Q: How does a binder grip a site where greasy helix and strand side chains mingle with charged ones and exposed backbone? The target is antibiotic biosynthesis monooxygenase from Alphaproteobacteria, and the binder is a nanobody.

Target: MTLKIIVMIETKPGQRAACVEALKRLFDRLSVNPDSLNTKVLLGVDDTGVALVEEWNMTPDAFGRFMANDPAYATFEIEAGAMIAARHVLLSAGEPTWQHQG

Starting nanobody: EVQLQASGGGFVQPGGSLRLSCAASGSLSDFKSVGWFRQAPGKEREFVSAIRSGDSTTSYYADSVKGRFTISRDNSKNTVYLQMNSLRAEDTATYYCAPFTLYSYSSFSDYWGQGTQVTVSS

Modelled complex:
């Protein structure tokens, strides 16, 4: 089963570049896991927006156990948590309800 | 399916104390880090405190709670505690426990369990 995770991050002013560097360190560490299928770190067209688009070969339960056991997530929060003004997370484990291929 | 059940909230006067408990339904050893987060109505969920296991145990605190709150971990009781002293009206919120990760600041953190209400009012 493929789990899709979308994370929307708004950084504090002037903090986006440092936050992105911390995200790169996190996902460099996580990407050695073969169940990490791909991850994209996207910059918003504004100056504070960052989006993560992640795909994992895991169920939601398996991902919950994985993230609870991997110390890299806490390291990210310690490094970058104060740089972030807001964040929102969406998990999706089903087929798209609609899609178009151009 | 592993759950983290928050409990111990209640009504308390300013200056009072409460101890929150975060009980793992499986083994707490499966959680390298546990965090406490809180959310007041109309506000974003915010970090309160976290405890990380490893070669040594490390505790982290938001600036707003340093010196007043103490996080601890008791593996024999399969529980993480948050001792909250010198409580203030601004500590009023629903308190949640979840792994200490970037995913734990949204309502997805309810995946592990329900929060517990803390109300500080005179």
């Amino acid at each position: 089963m493929t789990l899709k995770i979308i994370v929307m991050i708004e950084t504090k002013p002037g903090q986006r570049a440092a936050c992105v560097e911390a995200l790169k360190r996190l996902f460099d560490r996580l990407s050695v896991n073969p169940d990490s299928l791909n991850t994209k770190v996207l910059l918003g067209v504004d100056d504070t927006g960052v989006a993560l688009v992640e795909e994992w070969n895991m169920t939601p339960d398996a991902f919950g156990r994985f993230m609870a056991n991997d110390p890299a997530y806490a390291t990210f929060e310690i490094e970058a948590g104060a740089m972030i003004a807001a964040r929102h997370v969406l998990l999706s484990a089903g087929e798209p309800t609609w899609q178009h291929q151009g | 399916e592993v759950q983290l059940q928050a409990s111990g909230g209640g009504f308390v006067q300013p200056g009072g104390s409460l101890r929150l408990s975060c009980a793992a339904s499986g083994s707490l050893s499966d959680f390298k880090s546990v965090g406490w987060f809180r959310q007041a109505p109309g506000k974003e969920r915010e970090f309160v405190s976290a405890i990380r296991s490893g070669d040594s145990t490390t505790s982290y605190y938001a600036d707003s709670v340093k010196g007043r709150f103490t996080i601890s971990r008791d593996n024999s009781k399969n529980t993480v505690y948050l001792q909250m002293n010198s409580l203030r009206a601004e500590d009023t919120a629903t308190y949640y426990c979840a792994p200490f990760t970037l995913y734990s600041y949204s309502s997805f953190s309810d995946y592990w369990g329900q929060g517990t209400q803390v109300t500080v009012s005179s």

A: It must cover hydrophobic surface while giving buried polar groups partners. All structures and binding effects here are computed, not measured. Numbering is sequential along each chain, not an antibody scheme. Mutated positions are the binder's; the residues they touch are the target's.

Q: CDR1's K32 hydrogen-bonds to A68 and N69, and CDR3's Y111 to D61. Would K to T at position 32 with Y to K at position 111 improve on the start?

A: No, a large predicted setback. No reliable pose emerges, so neither mutation can be singled out.

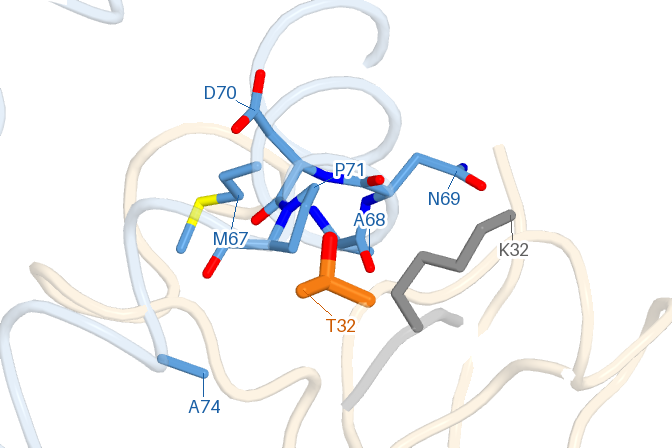
K to T at position 32, overlaid on the earlier pose near A68 and N69, with the old side chain gray, the new orange and target residues blue. Here and below, any dashes link polar atoms that lie close in one sampled model; only those that persist from model to model count as bonds in the text.

Q: CDR1's F31 touches A68, while CDR3's Y103 nestles among I5, V7, F63, M67, Y73 and V89, hydrogen-bonding to E54. Do F to Y at position 31, Y to H at 103 and Y to W at 111 damage binding?

A: They do; predicted binding suffers badly, with no dependable pose. Histidine may fill that pocket poorly.

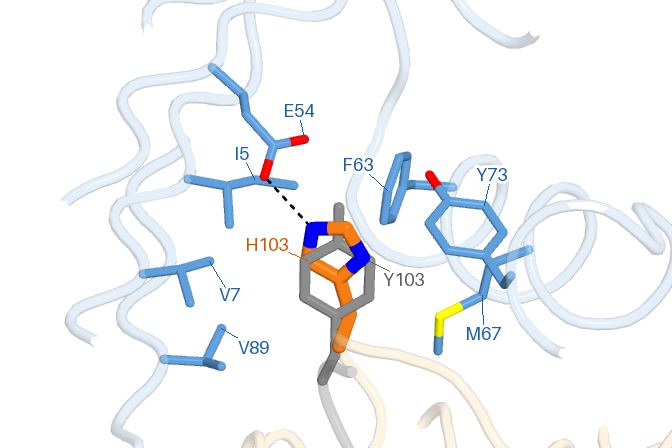
Y to H at position 103, near E54, F63 and Y73.

Q: In CDR3, Y105 rests on R87 and S106 on V89. Do Y to R at position 105 and S to G at 106 favour binding?

A: They strongly disfavour it in the prediction, leaving placement uncertain. Arginine might repel R87, and glycine might loosen the loop.

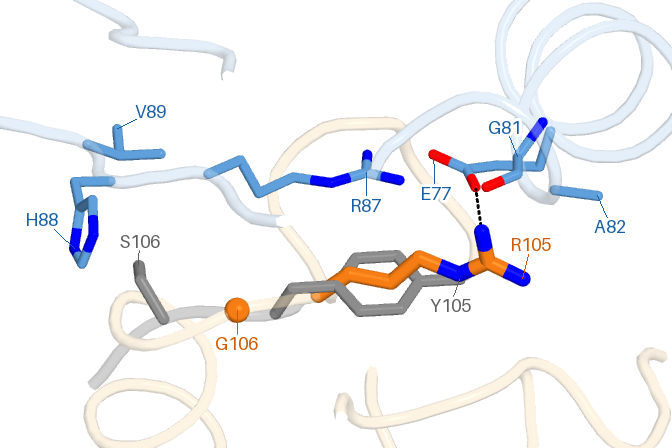
Y to R at position 105 and S to G at 106, near R87 and V89.

Q: CDR3's F100 lies against A74 and E77. Do F to I at position 100 and S to N at 106 reduce affinity?

A: Yes, predicted affinity falls sharply, without a trustworthy pose. Branched isoleucine may substitute poorly for a flat ring.

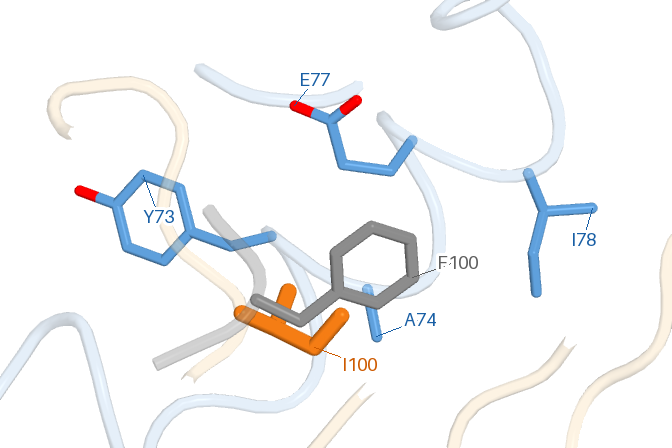
F to I at position 100, near A74 and E77.

Q: Any penalty from K to S at position 32, beside N69, with S to N at 106, beside V89?

A: None; it's a large predicted bonus, and this mutant becomes the incumbent. S32 hydrogen-bonds to the backbone of A68 and D70 and touches P71, while N106 bonds to H88 and V89's backbone. Small serine probably fits close to that backbone. Asparagine's presence here also points to isoleucine in the previous setback.

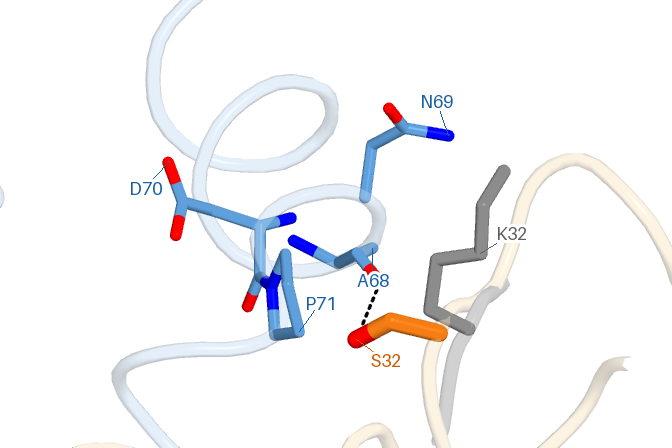
K to S at position 32, near A68, N69, D70 and P71.

Q: Would F to W at position 31, against A68, and Y to N at 103, in the pocket, improve the incumbent?

A: No, a severe predicted setback, with no convincing pose. Asparagine would probably leave the pocket underfilled, though tryptophan could also crowd CDR1.

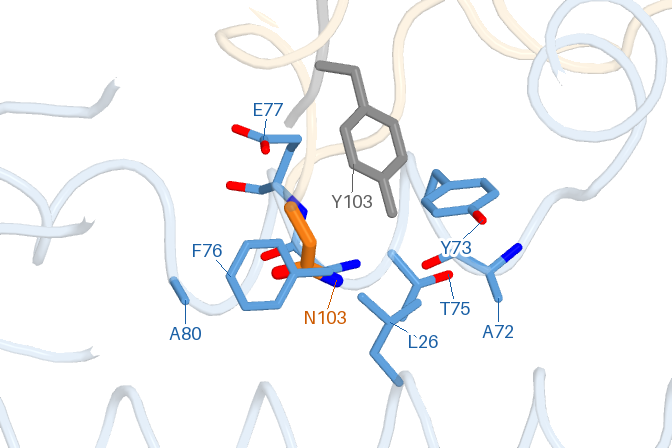
Y to N at position 103, overlaid on the earlier pose, with Y73, F76 and E77.

Q: Y105 touches R87; CDR3's F108 touches F63, M67 and L91; Y111 now meets G64 and R65. Do Y to F at position 105, F to L at 108 and Y to M at 111 damage binding?

A: They do, heavily, in the model. All stay hydrophobic, yet no pose is secure, so greasiness alone seems insufficient.

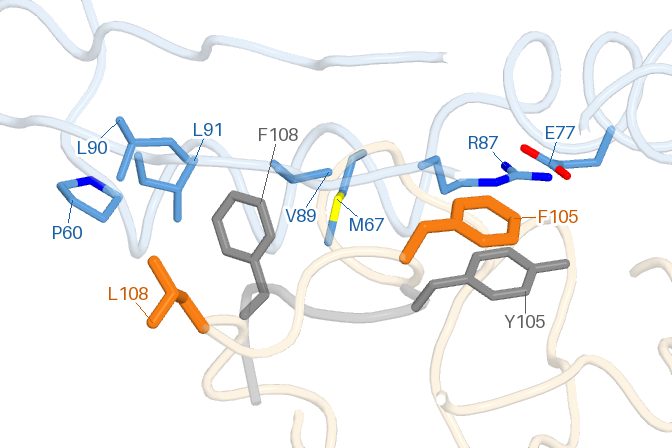
F to L at position 108 and Y to F at 105, overlaid on the earlier pose near L91 and R87.

Q: What about F to Y at position 100, on A74 and E77, with Y to T at 105, on R87, and Y to R at 111, on R65?

A: They strongly disfavour predicted binding. The pose is unresolved; repulsion from R65 is one possibility.

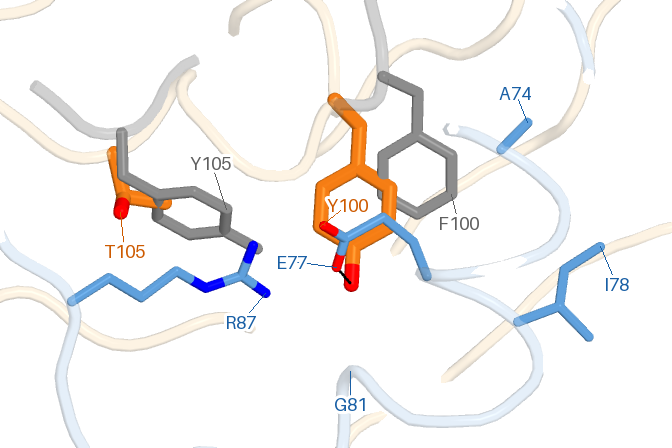
F to Y at position 100 and Y to T at 105, near E77 and R87.

Q: At those same tyrosines, do Y to D at position 105 and Y to I at 111 reduce affinity?

A: Yes, greatly, as modelled, with no credible pose. Aspartate could pair with R87, but that apparently cannot offset losing both rings.

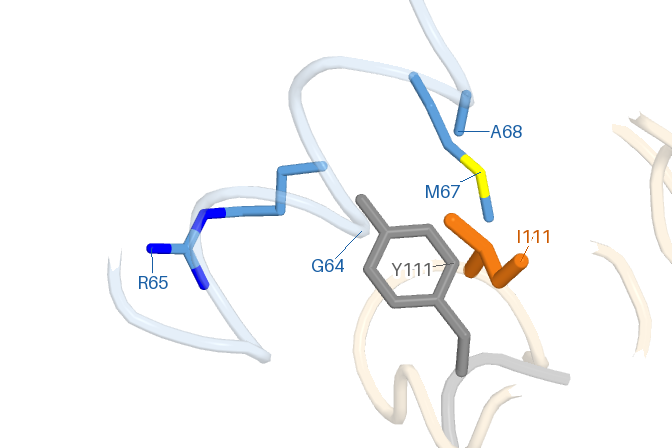
Y to I at position 111, near G64 and R65.

Q: CDR2's R52 grazes P71, F108 covers F63, M67 and L91, and CDR3's S109 has no lasting contact. Any penalty from R to I at position 52, F to N at 108 and S to L at 109?

A: None; a predicted bonus gives a new incumbent. I52 meets A74 and I78, N108 hydrogen-bonds to the backbone of V89 and L91, and L109 covers L91. Strand pairing and fresh hydrophobic contact plausibly compensate for the ring.

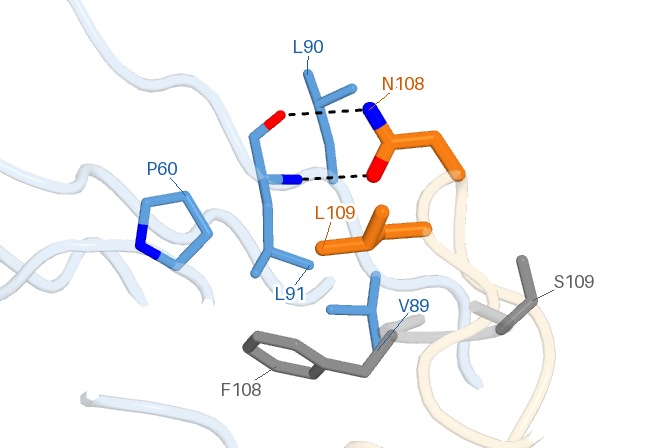
F to N at position 108 and S to L at 109, near V89 and L91, with the old binder overlaid on the new pose.

Q: N106, N108 and L109 line the strand from H88 to L91. Would reverting them help: N to S at position 106, N to F at 108 and L to S at 109?

A: No, it's a lateral change in the prediction, so the incumbent stays. S106 touches V89, F108 covers M67 and L91, and S109 disengages. Either arrangement seems workable, hinting that the binder's retained S32 and I52 account for much of the progress.

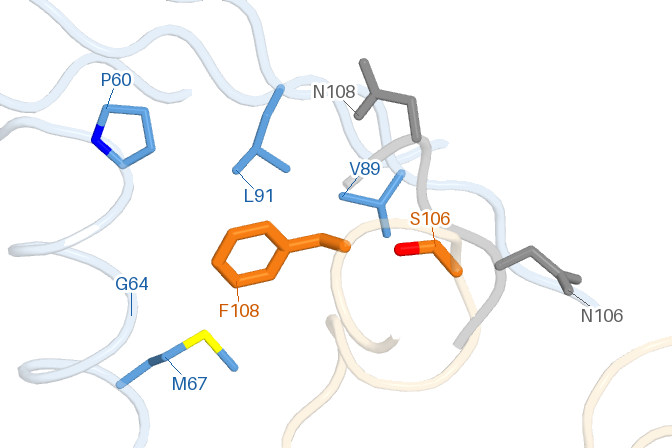
N to F at position 108 and N to S at 106, near M67, V89 and L91, with the old binder overlaid on the new pose.

Q: CDR1's S29 brushes N69, F31 touches A68, and F100 meets A74 and E77. Do S to M at position 29, F to L at 31 and F to H at 100 damage binding?

A: They do; predicted binding suffers greatly. M29 and L31 make no stable contact, H100 keeps only E77, and the binder's S32 loses its bonds to A68. The phenylalanines may brace both loops.

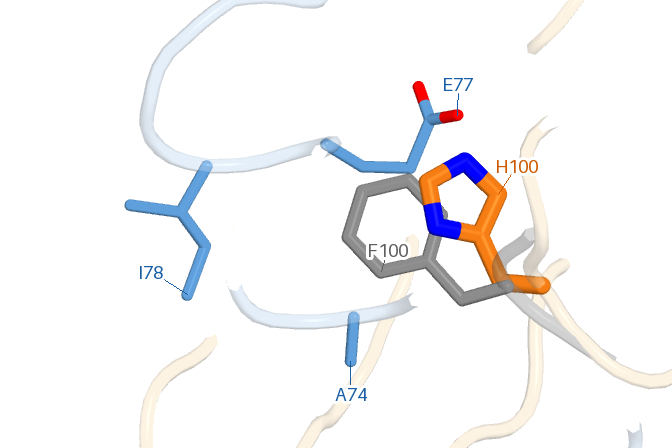
F to H at position 100, near A74 and E77.

Q: In CDR3, P99 touches A68, L102 touches Y73 and F76, and Y105 now hydrogen-bonds to R87. How do P to Y at position 99, L to F at 102 and Y to Q at 105 fare?

A: They markedly disfavour computed binding, and no firm pose results. Added bulk or lost proline rigidity could distort the loop.

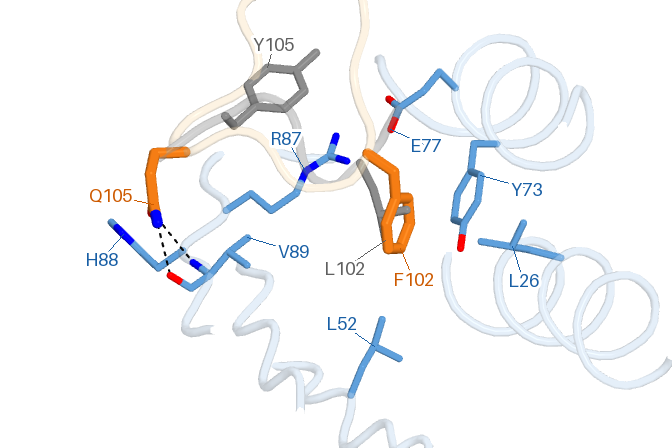
L to F at position 102 and Y to Q at 105, near Y73 and R87.

Q: CDR1's D30 has a backbone bond to N69; CDR3's T101 touches Y73, and S107 skims V89 and L91. Do D to N at position 30, T to D at 101 and S to R at 107 reduce affinity?

A: Yes, predicted affinity drops steeply. The pose shifts: D101 meets M67 and R87, R107 reaches A86, and CDR1 releases A68 and N69. Charge beside the hydrophobic pocket may be costly.

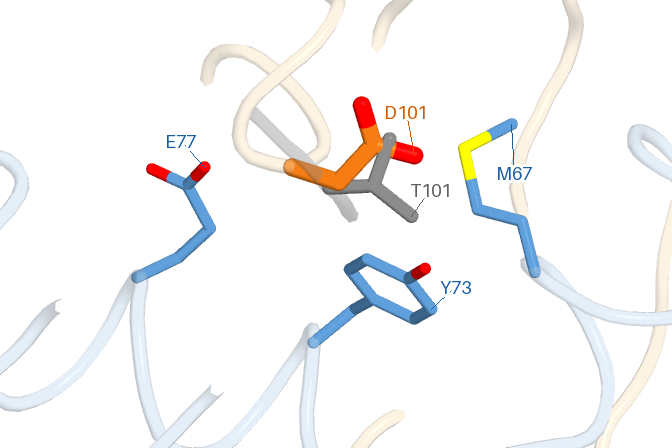
T to D at position 101, near M67 and Y73.

Q: S29 brushes N69, I52 touches A74 and I78, and Y111 now spans P60, G64, M67 and L91. Any penalty from S to T at position 29, I to T at 52 and Y to W at 111?

A: None; it's a predicted bonus and the new incumbent. T29 has no persistent contact and T52 only grazes A74. W111 keeps the hydrogen bond to P60's backbone and reaches F63. Its broader ring is the likeliest contributor, though tryptophan also appeared in an earlier setback with different partners.

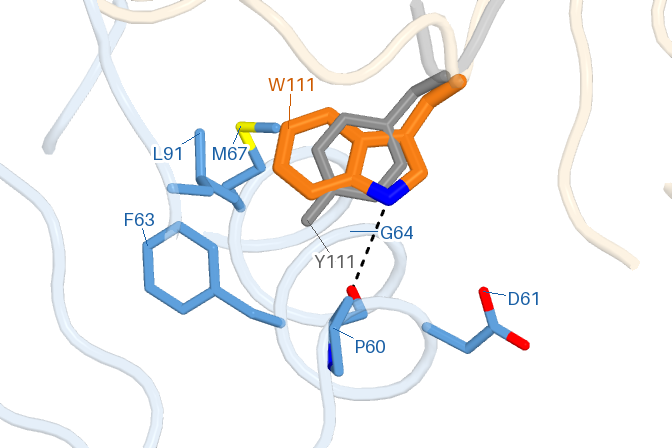
Y to W at position 111, near P60, F63, M67 and L91.

Q: With F31 and S32 holding A68, and W111 on that patch, would F to L at position 31, S to R at 32 and W to Y at 111 improve the incumbent?

A: No, a major predicted setback. L31 disengages, R32 merely touches N69, and Y111 keeps only its P60 bond. Both anchors probably weaken together.

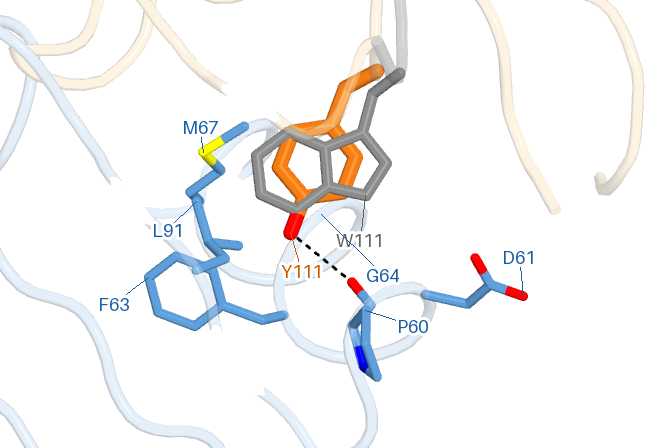
W to Y at position 111, near P60, F63, M67 and L91.

Q: Which design is best overall?

A: The mutant that introduced T29, T52 and W111, also carrying S32, N106, N108 and L109. Its modelled interface is confident, and its predicted binding far exceeds the start's.

Final nanobody: EVQLQASGGGFVQPGGSLRLSCAASGSLTDFSSVGWFRQAPGKEREFVSAITSGDSTTSYYADSVKGRFTISRDNSKNTVYLQMNSLRAEDTATYYCAPFTLYSYNSNLDWWGQGTQVTVSS

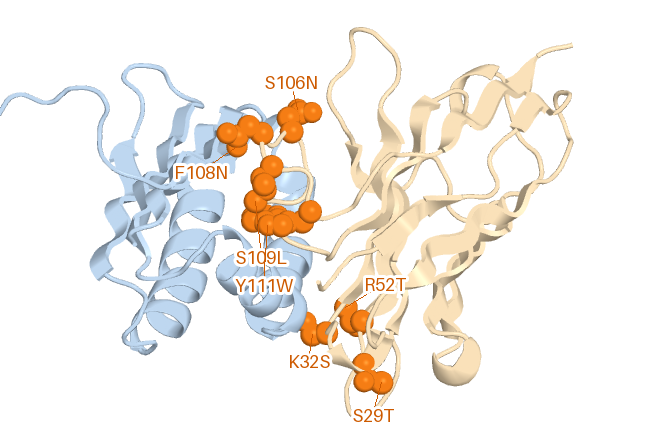
The final complex, target pale blue and binder pale orange, with side chains differing from the start as orange spheres.

Q: What does this target want?

A: The predictions favour tyrosine at binder position 103, filling the hydrophobic pocket and bonding to the target's E54. They favour small serine at 32 against the backbone around A68, phenylalanines at 31 and 100, leucine at 102, tyrosine at 105 against R87, and a broad aromatic at 111 over M67 and L91. The target's strand around V89 accepts either hydrogen-bonding asparagines or phenylalanine packing.

They discourage shrinking the rings at 100, 103, 105 and 111, long basic side chains at 32, and charge at 101. Since mutations came in groups, each preference remains an inference.